User: The target is a UPF0033 domain-containing protein from Gammaproteobacteria, possibly just one domain of it: MKIDAIGLICPEPIMLLHKAIHESDSGQIIELIATDPAAKKDVEKFCEFLCHQLISFEKKDDQLIFRIKKK
The starting binder is a nanobody: EVQLVESGGGLVQAGGSLRLSCAASGFPISNAFLYWYRQAPGKEREWVAAISLSGVIKYADSVKGRFTISRDNSKNTVYLQMNSLKPEDTAVYYCNVYHLTKSGSFDEYWGQGTQVTVSS

The two are predicted to dock like this:
Amino acid sequence: MKIDAIGLICPEPIMLLHKAIHESDSGQIIELIATDPAAKKDVEKFCEFLCHQLISFEKKDDQLIFRIKKK
Amino acid sequence: EVQLVESGGGLVQAGGSLRLSCAASGFPISNAFLYWYRQAPGKEREWVAAISLSGVIKYADSVKGRFTISRDNSKNTVYLQMNSLKPEDTAVYYCNVYHLTKSGSFDEYWGQGTQVTVSS
């Protein structure tokens, strides 16, 4: 599942991630693309608190690309 | 029971300062997005300042350098220190919180607002 959060500012990228997690099955992988610099630390906190796995993070130009595995 | 109680508003002359408080009960502010908004009469509500879920702080351009958002987790309270106030800052100020629950949902809460009036 891919989430396009380009141009969105907090809390919107995390709210979209939350919705995608809710709609997913355990073990599914979600890709989030965001441009808000706050998203990196917010995704880390979200995954840590809810015990989802942040598989990878990549910064490409001004885009932040996350891959998250639902616990 | 969840409550947000704002305080610290009032009448102040231009160039003055006020500190707003938003005391939260029923949930910890450490797992939340924390916002201040304001709404002047006849205008749409506008964002003022935020502390993100991870603690990243942001301001609207119109208040940057004059306003400071902070929190005290031991008092479960969010603050807005407003310095160098201008008549344009006159509005009802609202505390807004998105609390991340352990079930993975966000609960949204708003305070009732506190009036700030800046006279010239």
How does it sit?

Model: With each chain numbered sequentially, CDR1's Phe33 and Tyr35 cover target Cys10 and Pro11. CDR2 hydrogen-bonds to target Asp42, and CDR3 lies across target Ile14, Met15, His18, Phe46 and Phe49. All structures and binding changes here are computed, not measured.

User: Each step builds on the incumbent, the best design so far. Does Thr101Leu make a stronger or weaker binder?

Model: Neither, it is predicted to be about on par. Both side chains only graze target Phe49 and Leu50 from CDR3, so the extra hydrophobic surface probably goes unused. Threonine stays.

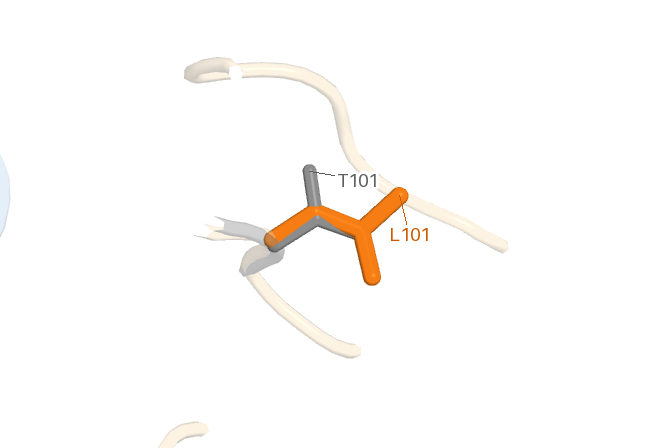
Thr101Leu has no target residue near enough to draw; close-ups show old side chains gray, new ones orange and target residues blue. In every panel, a dashed line is a polar contact in that particular model; a bond that most other predictions lack is treated as absent in the text.

User: Imagine changing only Phe33Ile. How does affinity compare?

Model: Predicted affinity is roughly unchanged, so the incumbent stays. Phenylalanine touches target Cys10, Pro11, Ile14 and Asp42, while isoleucine reaches only Pro11. Binder Tyr35 and Tyr98 also lose contacts, leaving the tie unexplained.

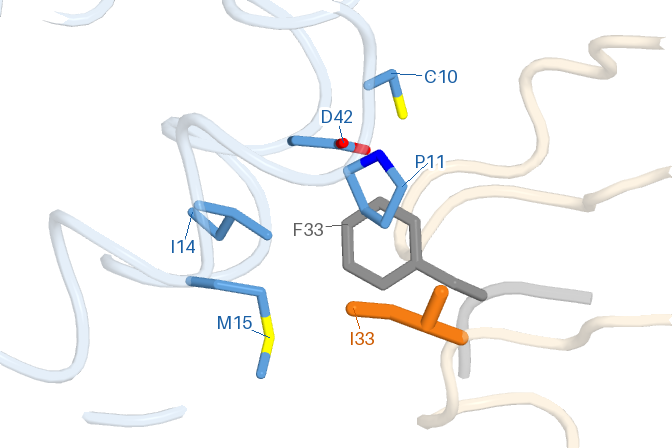
Phe33Ile is shown with target Cys10, Pro11, Ile14 and Asp42.

User: After Tyr35Leu, does the binder attach better?

Model: Yes, far better in the prediction, and this becomes the incumbent. Leucine gives up tyrosine's hydrogen bond to the target Cys10 backbone and only brushes Cys10 and Pro11. However, binder Phe33, Trp47 and Ser52 gain contacts with target Met15, Ile9 and Cys10, respectively. The smaller residue may let its neighbours settle closer.

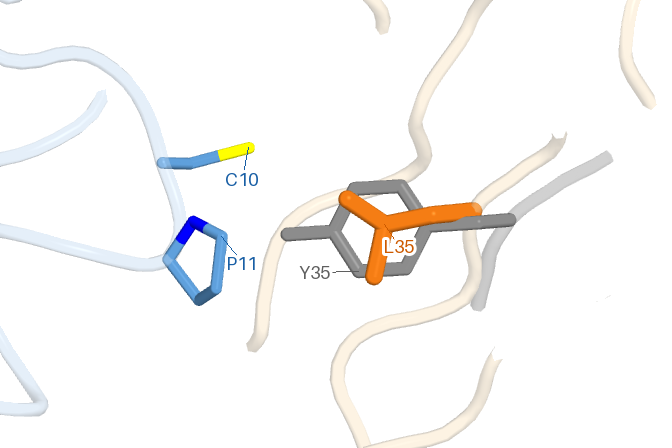
Tyr35Leu is shown with target Cys10 and Pro11.

User: Describe the change in predicted affinity from Asn31His+Phe106Ser.

Model: It falls sharply, and the variant cannot be placed reliably. In the incumbent, Asn31 touches target Phe49, and Phe106 covers target Ile14, Met15, His18 and Phe46. Losing that hydrophobic cover is a plausible cause, though neither replacement is tested alone.

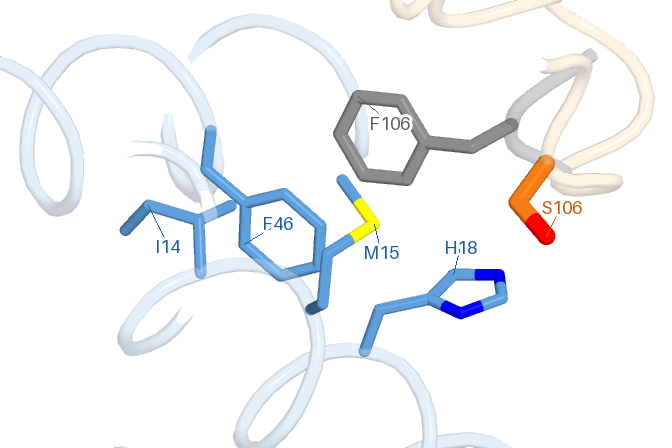
Phe106Ser is overlaid on the earlier pose, beside target Ile14, Met15, His18 and Phe46.

User: Would Thr101Tyr+Phe106Leu be a step backward?

Model: No, it is a predicted step forward, and both replacements carry on. Tyr101, like threonine, only skims target Phe49 and Leu50. Leu106 covers less than phenylalanine but keeps target Met15 and His18, adding a backbone hydrogen bond to the latter. That bond may help, although binder Phe33 loses target Met15 and the credit cannot be divided.

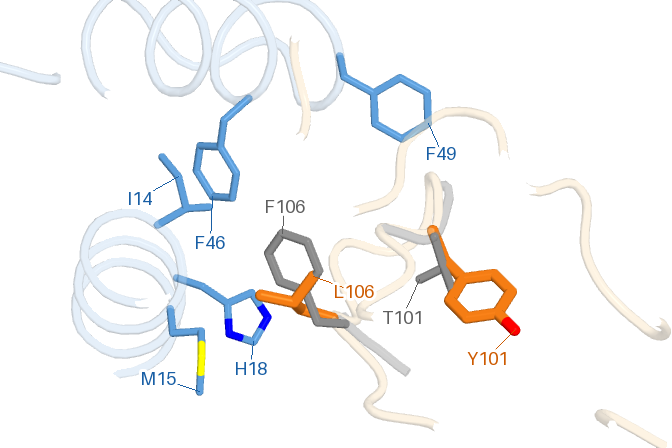
Thr101Tyr+Phe106Leu is shown with target Ile14, Met15, His18, Phe46 and Phe49.

User: Does Phe33Tyr+Tyr101Asp compromise binding relative to the incumbent?

Model: Yes, modelled binding weakens. Tyr33 keeps phenylalanine's contacts and adds a hydrogen bond to target Asp42, while Asp101 remains at the fringe of target Phe49 and Leu50. Burying a hydroxyl or placing a charge near hydrophobic residues could be costly, but the contacts do not settle it.

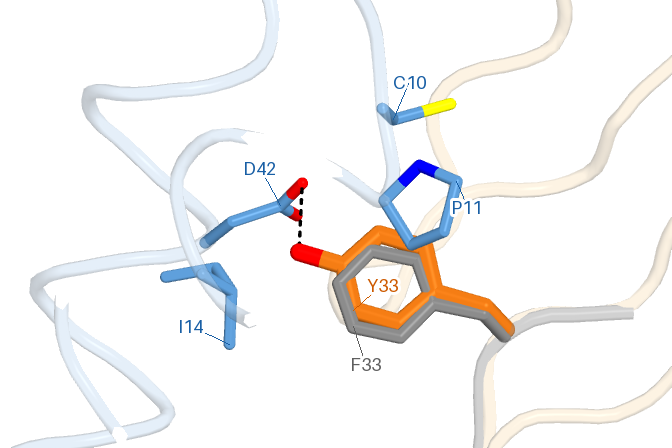
Phe33Tyr is shown with target Cys10, Pro11, Ile14 and Asp42.

User: Is the Lys58Tyr+Leu106Lys variant stronger or weaker?

Model: Much weaker, by prediction. In CDR2, Tyr58 trades a salt bridge with target Asp36 for a hydrogen bond and touches target Cys10 and Ala38. Lys106 loses leucine's hold on target Met15 and His18. Either loss could matter, and new contacts from binder Leu35, Tyr98 and Leu100 apparently cannot compensate.

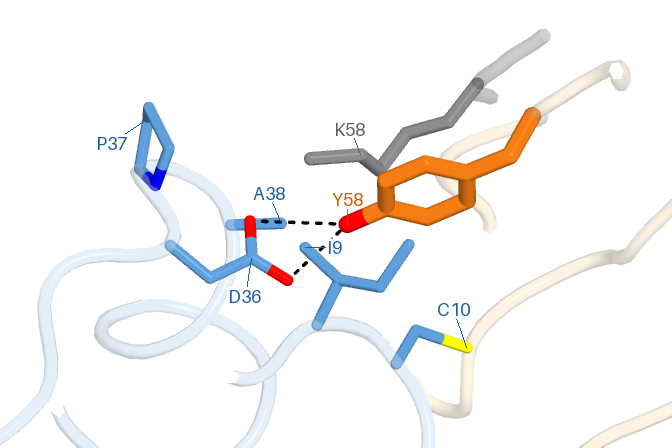
Lys58Tyr is shown with target Cys10, Asp36 and Ala38.

User: Suppose the only difference is Ser54Asp. How does affinity compare?

Model: Computed affinity is far lower. This CDR2 serine hydrogen-bonds to target Asp42 through both backbone and side chain. Aspartate keeps only the backbone bond and brings a negative charge near that carboxylate, which probably outweighs its contacts with target Lys41 and Lys45.

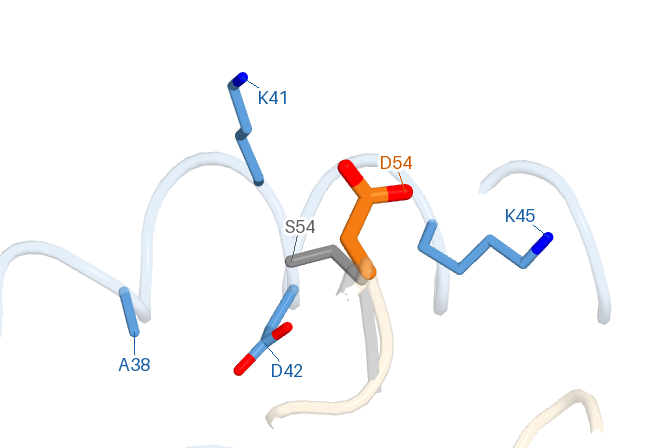
Ser54Asp is shown with target Lys41, Asp42 and Lys45.

User: Does the binder attach better after Asn31Tyr+Leu100Thr?

Model: No, it is expected to attach far less well, and no dependable binding arrangement emerges. The incumbent's Asn31 hydrogen-bonds to target Lys45, while its Leu100 rests against target Phe46, Phe49 and Leu50. Tyrosine may be too bulky, or threonine too small and polar for that hydrophobic patch.

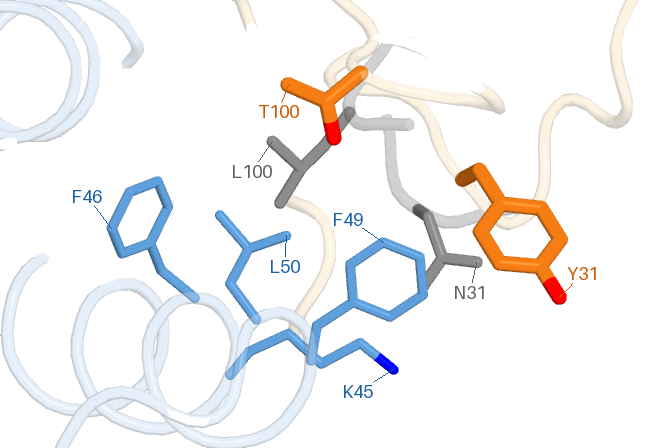
Asn31Tyr+Leu100Thr is overlaid on the earlier pose, beside target Lys45, Phe46, Phe49 and Leu50.

User: What happens to predicted affinity with Leu106Ala?

Model: It drops steeply. Alanine still touches target His18 but loses the backbone bond to it and the contact with target Met15. Binder Tyr98 and Leu100 also let go of target Pro11 and Leu50, suggesting that leucine's bulk helps seat the whole of CDR3.

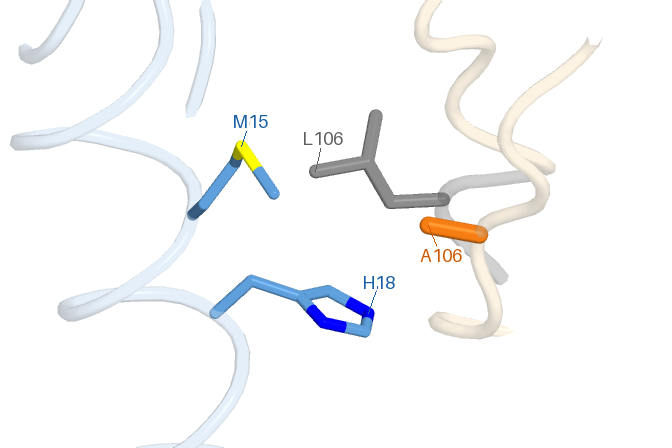
Leu106Ala is shown with target Met15 and His18.

User: Would Phe33Asp set the binder back?

Model: Yes, predicted binding worsens greatly. Aspartate keeps target Cys10 and Pro11 but loses Ile14 and sits close to the target's Asp42. Like-charge repulsion and lost hydrophobic contact probably outweigh a new backbone bond from binder Leu53 to target Lys45.

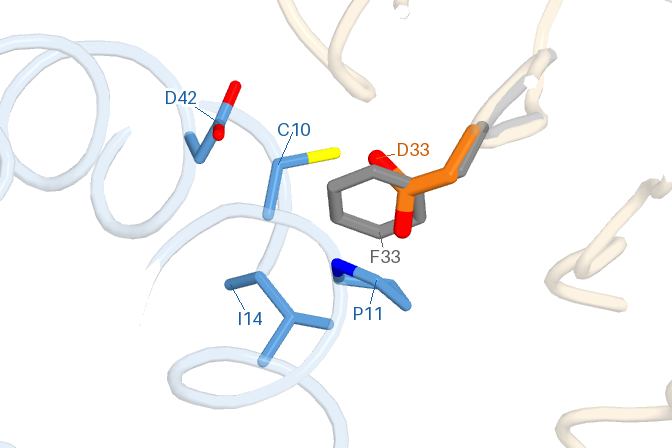
Phe33Asp is shown with target Cys10, Pro11, Ile14 and Asp42.

User: Does Ser54Val+Val56Tyr compromise binding?

Model: Yes, severely in the prediction. Val54 lacks the hydroxyl that bonds to target Asp42. Tyr56 extends from target Ala38 to Pro37, but binder Leu53 and Leu100 lose target Phe46 and Leu50. The missing hydroxyl echoes Ser54Asp, though tyrosine may share the blame.

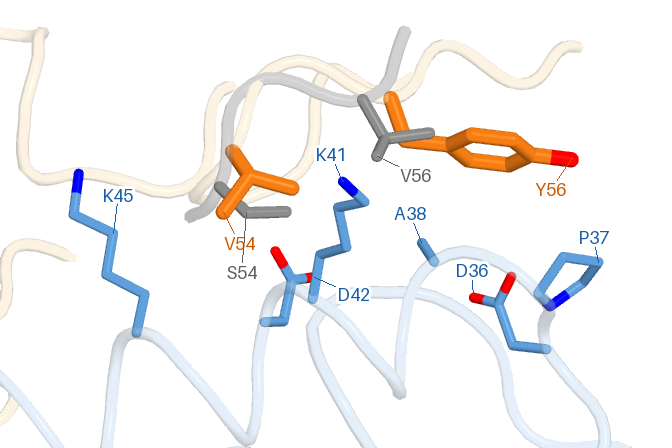
Ser54Val+Val56Tyr is shown with target Pro37, Ala38, Lys41, Asp42 and Lys45.

User: Is Phe33His+Ser54Phe stronger or weaker than the incumbent?

Model: It is predicted to be far weaker, with its placement on the target uncertain. Histidine makes the residue facing target Pro11 and Ile14 more polar, and phenylalanine replaces a small partner of target Asp42 with a large ring. Either could disrupt the fit.

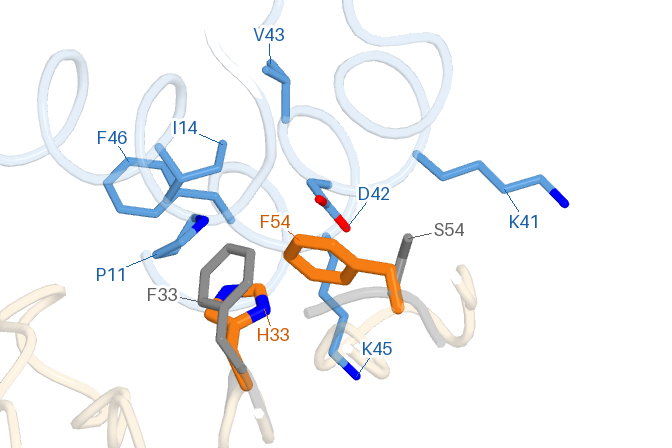
Phe33His+Ser54Phe is overlaid on the earlier pose, beside target Pro11, Ile14, Lys41 and Asp42.

User: Imagine the incumbent with Phe33Ile+Lys58Pro. How does its affinity compare?

Model: Predicted affinity is far higher, making this the new incumbent. Ile33 keeps target Pro11 and Ile14 while leaving Cys10 and Asp42, and Pro58 gives up the salt bridge to target Asp36 without forming any lasting contact. Meanwhile, binder Leu35 meets target Pro11, and framework Trp47 hydrogen-bonds to the target Cys10 backbone, so the gain may be indirect. Phe33Ile alone is neutral in the starting design, but that different background prevents crediting proline alone.

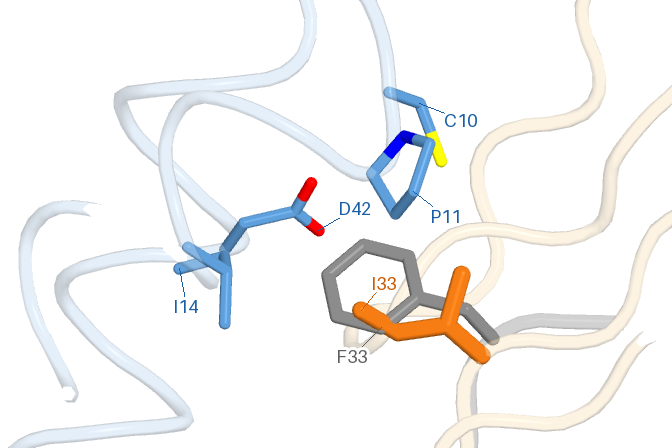
Phe33Ile is shown with target Cys10, Pro11, Ile14 and Asp42.

User: After Val56Ile, does the binder attach better?

Model: No, modelled attachment is about as before, so valine stays. Isoleucine keeps target Ala38 and also reaches Lys41, an addition that seems to count for little.

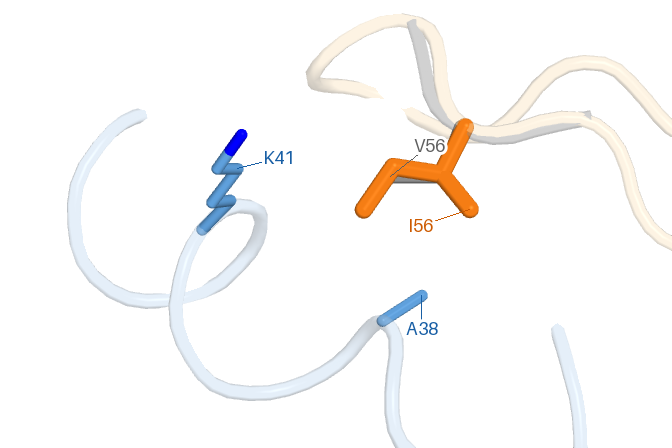
Val56Ile is shown with target Ala38 and Lys41.

User: Describe how predicted affinity changes with Val56Trp+Tyr98Trp.

Model: It falls. Trp56 adds target Pro37 to valine's Ala38 contact, and Trp98 in CDR3 touches target Pro11 and Met15 just as tyrosine does. The larger rings may fit awkwardly, but the contacts show no clear cause.

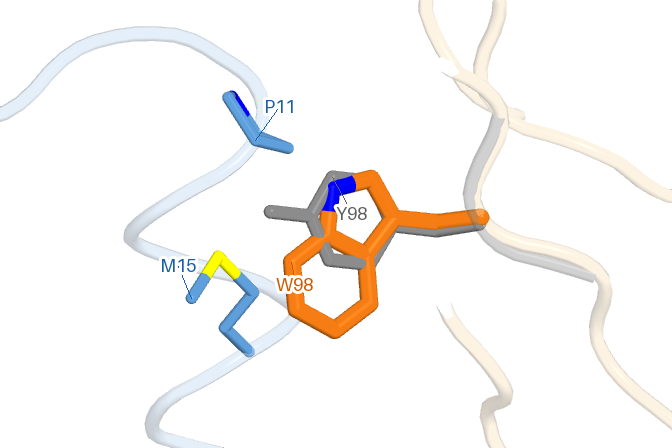
Tyr98Trp is shown with target Pro11 and Met15.

User: Would Leu35Ile+Ser52Arg be a step backward?

Model: Yes, computed binding is far worse. Ile35 keeps target Pro11, and Arg52 exchanges serine's hydrogen bond to target Asp42 for salt bridges with Asp36 and Asp42. However, binder Leu53 loses its backbone bond to target Asp42, and binder Val56 leaves target Ala38. The long arginine may displace CDR2, though its effect is not isolated.

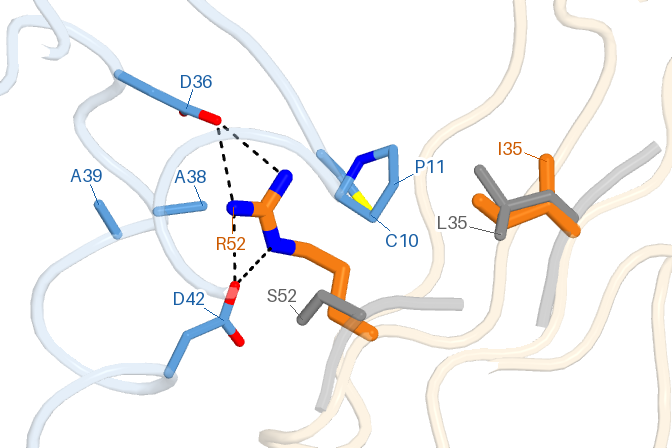
Leu35Ile+Ser52Arg is shown with target Cys10, Pro11, Asp36, Ala38 and Asp42.

User: Which design comes out best overall?

Model: The one carrying Phe33Ile+Tyr35Leu+Lys58Pro+Thr101Tyr+Phe106Leu, which has a confidently modelled interface and is predicted to bind far better than the start.
Its sequence is: EVQLVESGGGLVQAGGSLRLSCAASGFPISNAILLWYRQAPGKEREWVAAISLSGVIPYADSVKGRFTISRDNSKNTVYLQMNSLKPEDTAVYYCNVYHLYKSGSLDEYWGQGTQVTVSS

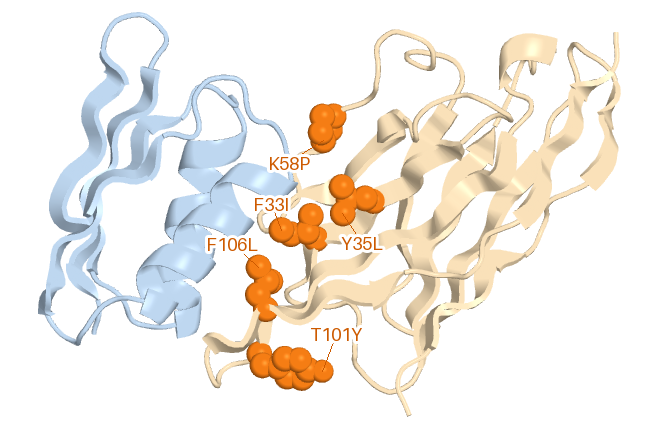
The final complex shows the target pale blue, the binder pale orange and side chains changed from the start as orange spheres.

User: What does this target want from a binder?

Model: The predictions favor small hydrogen-bonding groups around target Asp42, supplied by binder Ser52, Ser54 and the Leu53 backbone. Over target Pro11 and Ile14 they favor medium-sized hydrophobic residues, binder Ile33 and Leu35, in combination with Pro58 and with Trp47 bonding to the target Cys10 backbone. In CDR3 they favor Leu100 against target Phe46, Phe49 and Leu50, and Leu106 against target Met15 and His18.

They argue against aspartate at binder positions 33 or 54 and against shrinking position 106 to alanine. Less certainly, because the evidence comes from paired replacements, they disfavor polar residues at 100 or 106 and bulky ones at 52, 54 or 56. Added contacts alone do not ensure better predicted binding, so judge each replacement also by what its neighbours gain or lose.